# Nanobody variants against a Rhodospirillales plasmid stabilization protein

Target, a plasmid stabilization protein or one domain of it: MLQIVYARDARKALRKIPKKTRDSILQKIDLIAQNPLRTDLDIKPLKGVSAHRLRVGQYRVIYTEDGIILDVLKVGPRGDVYDKL

Starting nanobody (VHH): QVQLVESGGGLVQPGGSLRLSCVASGFTFSTSSSDSMGWFRQAPGKEREGLSLINLGSGGSTSYSDSVKGRFTISRDNAKNTVYLQMNSLKPEDTAVYYCVAFRRVGFPLNTYWGQGTQVTVSS

Co-folded model of the target and the binder:
Amino acid sequence: MLQIVYARDARKALRKIPKKTRDSILQKIDLIAQNPLRTDLDIKPLKGVSAHRLRVGQYRVIYTEDGIILDVLKVGPRGDVYDKL
Amino acid sequence: QVQLVESGGGLVQPGGSLRLSCVASGFTFSTSSSDSMGWFRQAPGKEREGLSLINLGSGGSTSYSDSVKGRFTISRDNAKNTVYLQMNSLKPEDTAVYYCVAFRRVGFPLNTYWGQGTQVTVSS
Repeated sequence: MLQIVYARDARKALRKIPKKTRDSILQKIDLIAQNPLRTDLDIKPLKGVSAHRLRVGQYRVIYTEDGIILDVLKVGPRGDVYDKL
Repeated sequence: QVQLVESGGGLVQPGGSLRLSCVASGFTFSTSSSDSMGWFRQAPGKEREGLSLINLGSGGSTSYSDSVKGRFTISRDNAKNTVYLQMNSLKPEDTAVYYCVAFRRVGFPLNTYWGQGTQVTVSS
């Protein structure tokens, strides 16, 4: 089971998301931490970087994992999450 | 050079307490930091297990694994560049080598640094 680290931007974004949706996002992040190779979530690798995108409704979660840590880099609506990419 | 040095391990009876310390050098704890530090352990013949993390920046958010939640407390002292793990209500299954770890956001991906470990033995 991976330990989960949240980048500053991801923590700030999660605080602004309504609780019901935030809890759904957090639950799916926990599932990835338990088994990062699962195939039952909407996950795609990002091109050109060692990162993945999880889709939860209108929100995207950008994360990496290395077998030890699951690093949550960004959370946000479709447009916002890709702004710095 | 980033170095992490653990101390405070030893032999303790079940139900006892220990406080582990991890002194970091090669970087400074900062309230604007995006770095995290924490504790992992490894018992003989088992995989390394993450126990607790603390964000080194302002707010200092913490997390705990289910196996230690309510018994272990992570804390930090930025002036001393030190992270602590207070371990209470210790059980024989807590016997392991305990490692301090740092996850630094100096680039992408995170840089990970490990201490050498300190032995904790809980024995009746």

Numbering runs sequentially along each chain, not by an antibody scheme. Target residues are marked as such, and all others are the binder's.

The site spans target strand residues Q3 to Y6, T64, I69, D71 and L73, with A7, D66 and I68 in loops and R8 and R11 on a helix. Initially, framework F40 and W114 cover target I68, while F40, G50 and CDR2's L53 meet target Q3. CDR3 lies across target A7, T64, I69, D71 and L73. All structures and outcomes here reflect a model's predictions, not laboratory measurements.

## The CDR3 face and neighbouring loops

With N55R+F108D+L110A, the modelled interface deteriorates sharply from the start. In CDR3, F108 had rested on target T64 and L73, and L110 on target D71, while CDR2's N55 grazed target R11. No reliable pose emerges. Lost hydrophobic packing and a positive charge near target R11 could both contribute.

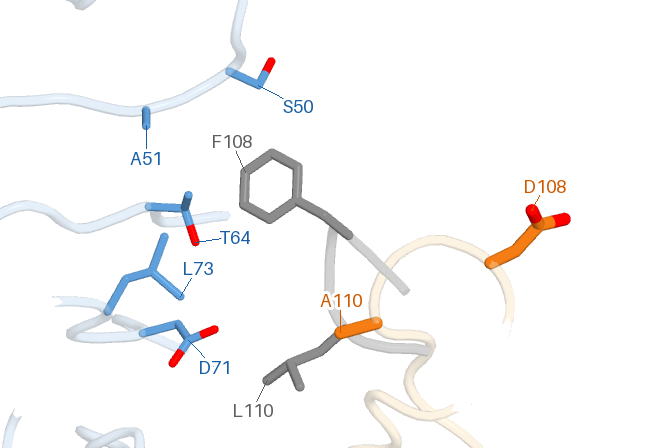
F108D+L110A overlaid on the earlier pose near target T64, D71 and L73, with old side chains gray, new ones orange and target residues blue. Here and below, any dashes link polar atoms that lie close in one sampled model; the discussion ignores those that don't recur across predictions.

S34D+R105Y makes the modelled interface deteriorate. CDR1's S34 had only brushed target R8, but R105 lay against target A7 and formed a salt bridge with target D71. Tyrosine cannot replace that charge pair, a plausible cost, though the new pose is too uncertain to read.

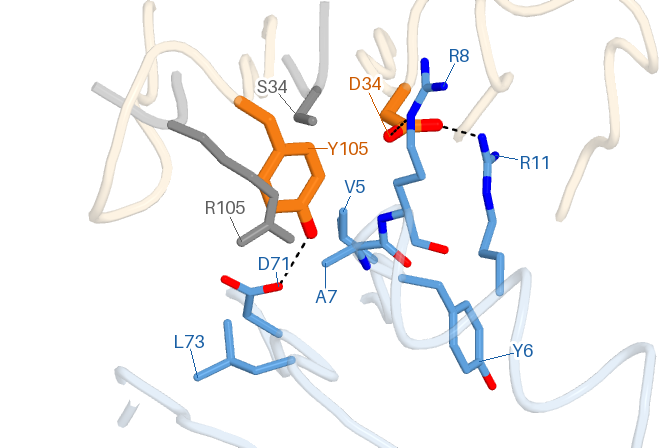
S34D+R105Y with target A7, R8, R11 and D71.

The modelled interface also deteriorates under R105N+L110Y. Both original side chains met target D71. Removing the positive charge and crowding in a ring may spoil that fit, but the model offers no dependable placement.

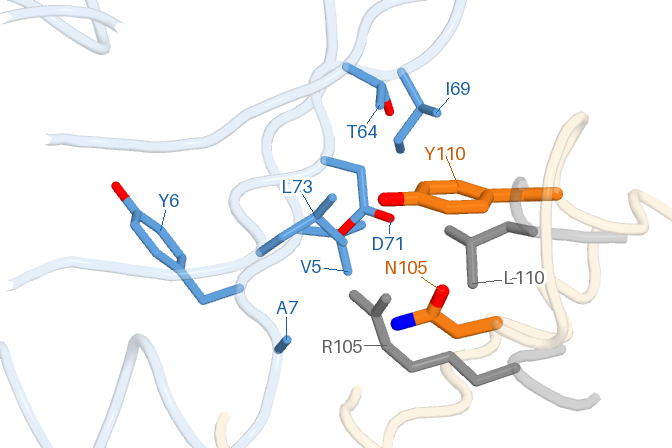
R105N+L110Y overlaid on the earlier pose near target A7, I69 and D71.

With L53I+N55Q, the modelled interface improves, and this variant replaces the start as the running best. In CDR2, I53 keeps leucine's contact with target Q3. Where N55 hardly reached target R11, Q55 hydrogen-bonds to the backbone of target Y6. Glutamine's extra methylene may supply the reach, although neither change is tested alone.

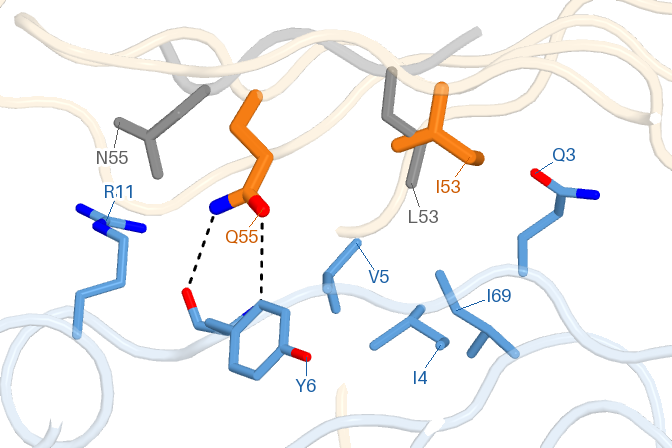
L53I+N55Q beside target Q3, V5, Y6 and R11.

F108M+L110M leaves the modelled interface essentially level and is not kept. M108 retains phenylalanine's contacts with target T64 and L73 and adds target V49, while M110 takes leucine's place against target D71. Flexible nonpolar chains seem adequate here, without clear advantage.

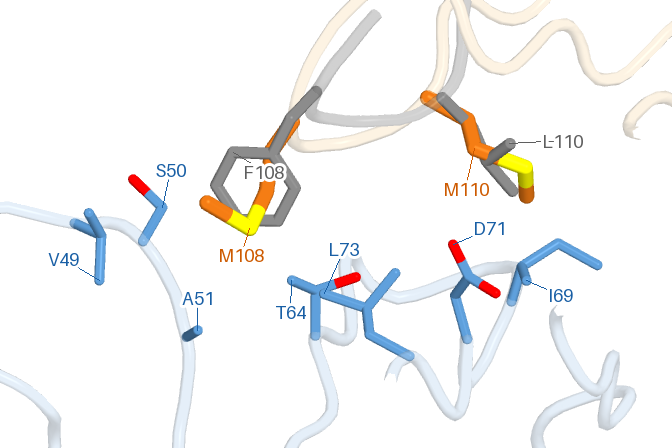
F108M+L110M with target V49, T64, D71 and L73.

Under I53L+F108D, the modelled interface deteriorates severely. I53 had touched target Q3, and F108 target T64 and L73; now the binder has no settled position. Since L53 merely restores the starting residue, the likelier problem is the cost of stripping water from aspartate beside a largely nonpolar patch.

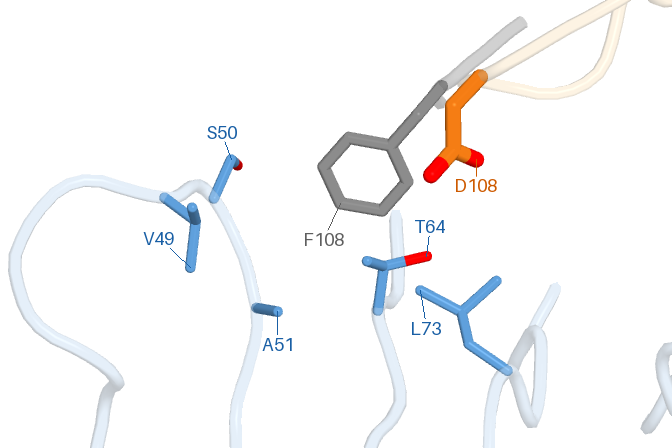
F108D near target V49, T64 and L73.

S32E+F103W+F108I improves the modelled interface, and all three changes carry forward. CDR1's E32 keeps serine's backbone hydrogen bond to target R8. W103 sits on target I69, where F103 reached target I68 too, and I108 holds target L73 but lets go of target T64. Elsewhere, I53 gains target V5 and L110 gains target I69. The hydrophobic face may seat better overall, but no single change can be credited.

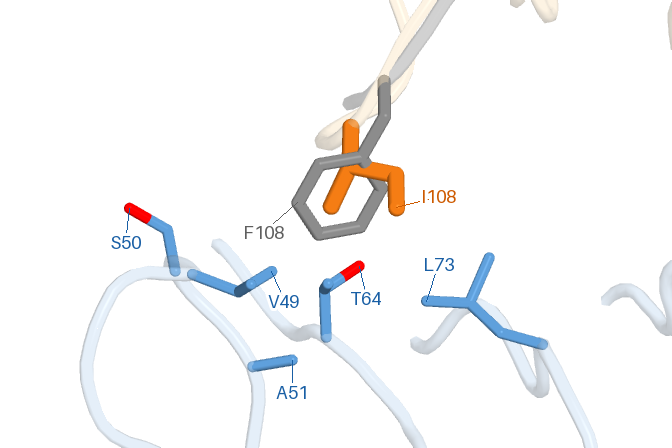
F108I near target V49, T64 and L73.

## The strand surface and its margins

For R105W+T112D, the modelled interface deteriorates greatly. R105 had engaged target A7 and D71, while CDR3's T112 skimmed target D66. The resulting pose is unreliable, perhaps because the salt bridge disappears just as a negative charge arrives near another.

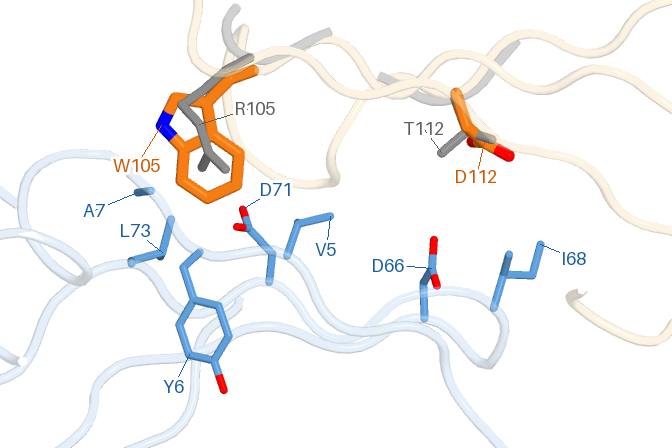
R105W+T112D overlaid on the earlier pose near target A7, D66 and D71.

The modelled interface deteriorates with W103Y+I108L. Y103 keeps tryptophan's contact with target I69, adds target I68 and hydrogen-bonds to target Q3. L108 reaches target T64 as well as target L73. These added contacts do not explain the decline.

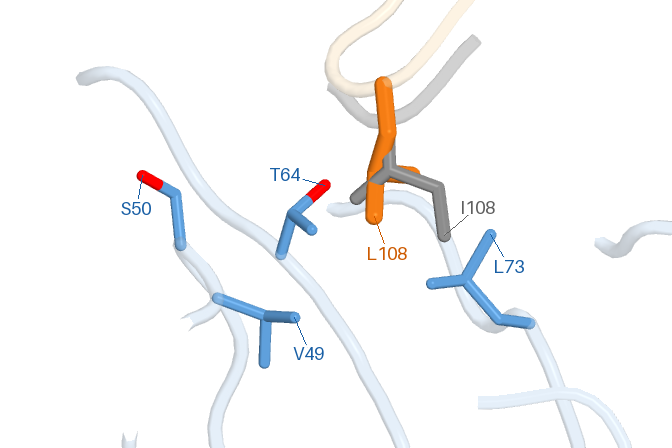
I108L beside target T64 and L73.

S36G+W103S causes the modelled interface to deteriorate steeply. CDR1's S36 had scarcely met target V5, whereas W103 covered target I69. No convincing pose remains. Serine is probably too small to replace the ring, and glycine may loosen CDR1.

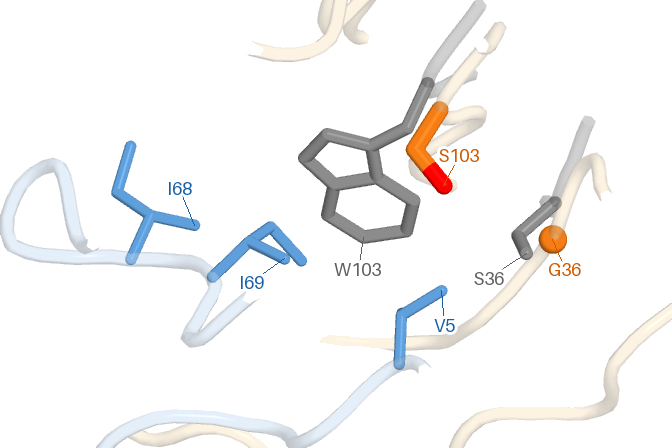
S36G+W103S with target V5, I68 and I69.

With G59R+I108D, the modelled interface again deteriorates sharply. CDR2's G59 had been at the fringe of target R11, and I108 against target L73. The binder cannot be placed with confidence. Arginine may repel target R11, and aspartate again looks ill suited to the nonpolar patch.

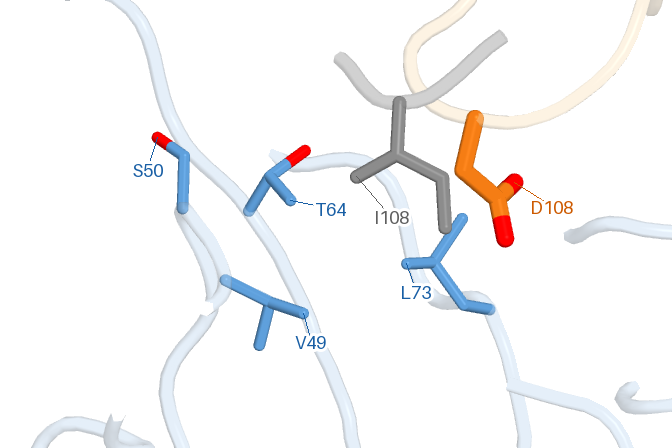
I108D near target V49, T64 and L73.

Q55Y+S61D+R105Y makes the modelled interface deteriorate heavily. Q55 had lain on target V5 while bonding to the backbone of target Y6, R105 had met target A7 and D71, and CDR2's S61 had no consistent partner. Losing both the amide and the positive charge may be why no trustworthy pose appears.

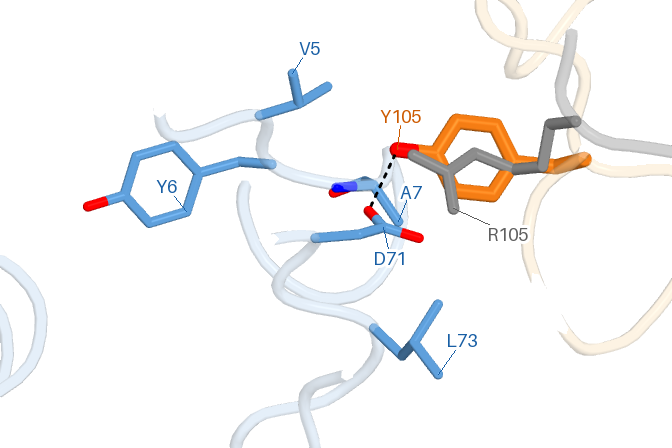
R105Y beside target A7 and D71.

## The N-terminal strand and adjoining helix

Under S36R+I53N, the modelled interface deteriorates severely. R36 leans on target V5, which serine only grazed, while N53 trades isoleucine's contact there for a hydrogen bond to target Q3. Q55 loses its hold on target V5 and Y6, and L110 leaves target I69. The new contacts appear to come at the expense of the surrounding fit.

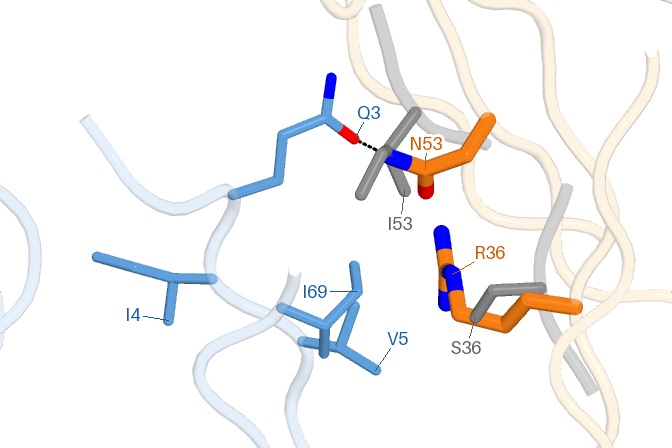
S36R+I53N with target Q3, V5 and I69.

The modelled interface deteriorates with I53L+Q55H. Both positions still touch target V5, and H55 preserves the bond to the backbone of target Y6 while reaching target R11. S36 also settles onto target V5. Nothing in these contacts clearly accounts for the setback.

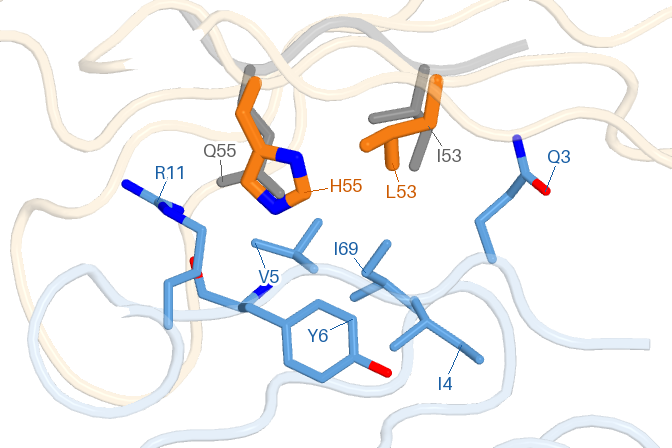
I53L+Q55H beside target V5, Y6 and R11.

With I53L+Q55R, the modelled interface deteriorates greatly. L53 stays on target V5, but R55 abandons target V5 and Y6 to lie against the like-charged target R11. E32 loses its backbone bond to target R8, though W103 gains target I68. Only position 55 differs from the preceding variant, so arginine fares worse than histidine here, plausibly through repulsion and the lost hydrogen bond.

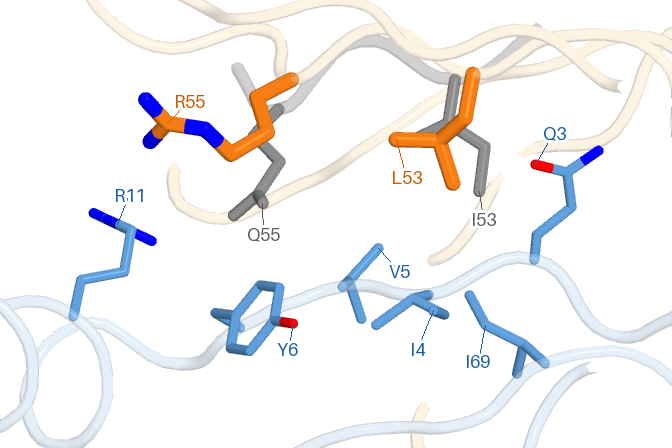
I53L+Q55R beside target V5, Y6 and R11.

Q55W+I108L also makes the modelled interface deteriorate sharply. Q55 had engaged target V5 and Y6, and I108 target L73, but the new arrangement is unresolved. Tryptophan may be too bulky beside the strand, although leucine at 108 could share the blame.

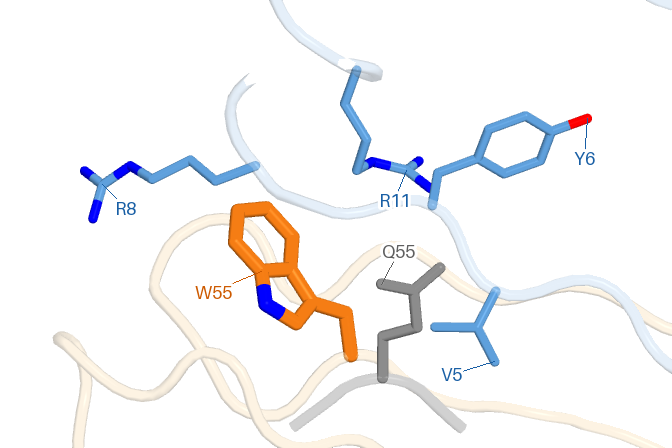
Q55W near target V5, Y6, R8 and R11.

For S34K+S36N+L110N, the modelled interface deteriorates steeply. The serines had lightly touched target R8 and V5, respectively, and L110 had rested on target I69 and D71. With no firm pose to inspect, lysine near the basic helix and the loss of leucine's nonpolar surface are both suspects.

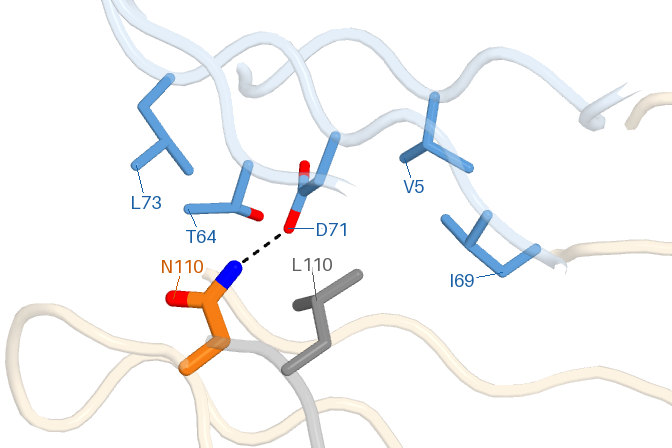
L110N near target I69, D71 and L73.

With S34D+I53L, the modelled interface improves, giving a new running best. Where S34 only brushed target R8, D34 nestles against target A7 and R8, hydrogen-bonds to the latter's backbone and forms a salt bridge with target R11. L53 keeps target V5 and adds target Q3, to which framework S52 gains a backbone hydrogen bond. An acid suits this basic helix, though the two changes are not separated. The earlier setback with S34D may therefore reflect its partner R105Y or the different background.

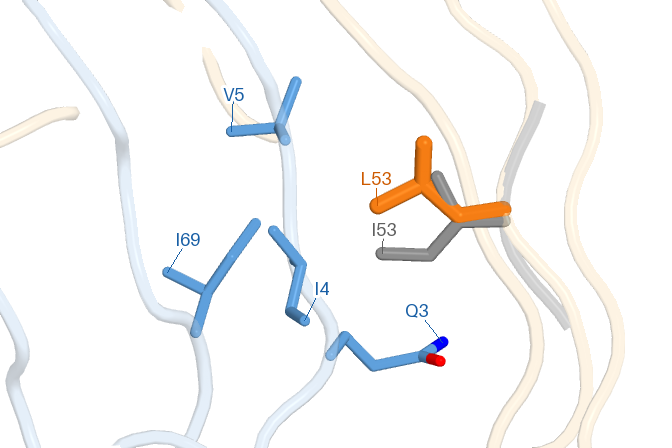
I53L beside target Q3, V5 and I69.

## The whole interface

The overall best carries S32E+S34D+N55Q+F103W+F108I, with position 53 back to leucine. Its modelled interface improves greatly on the start and is confidently predicted.

Final nanobody: QVQLVESGGGLVQPGGSLRLSCVASGFTFSTESDDSMGWFRQAPGKEREGLSLIQLGSGGSTSYSDSVKGRFTISRDNAKNTVYLQMNSLKPEDTAVYYCVAWRRVGIPLNTYWGQGTQVTVSS

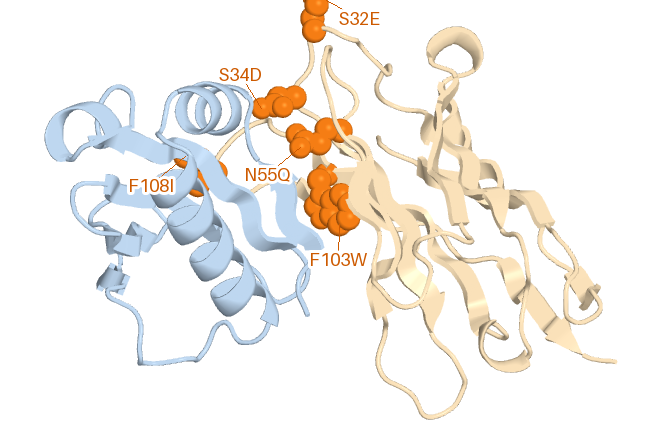
The final complex, with the target pale blue, the binder pale orange and side chains that differ from the start as orange spheres.

The predictions favor a hydrophobic face over the target's strands: L53 on target Q3 and V5, a large aromatic W103 on target I69, I108 on target L73, L110 on target I69 and D71, and the unvaried F40 and W114 on target I68. Methionine is tolerated at 108 and 110.

Around that face, they favor matched polar partners: positive R105 for target D71, acidic D34 for target R11, and Q55's neutral amide for the backbone of target Y6. CDR1 also makes a backbone hydrogen bond to target R8, through S33 in the final design.

The predictions disfavor variants that put aspartate at 108, remove arginine from 105, place small or strongly polar residues at 53, 103 or 110, put aromatic rings at 55, or bring positive charge toward target R8 and R11. Because these changes come in combinations, each individual preference remains an inference.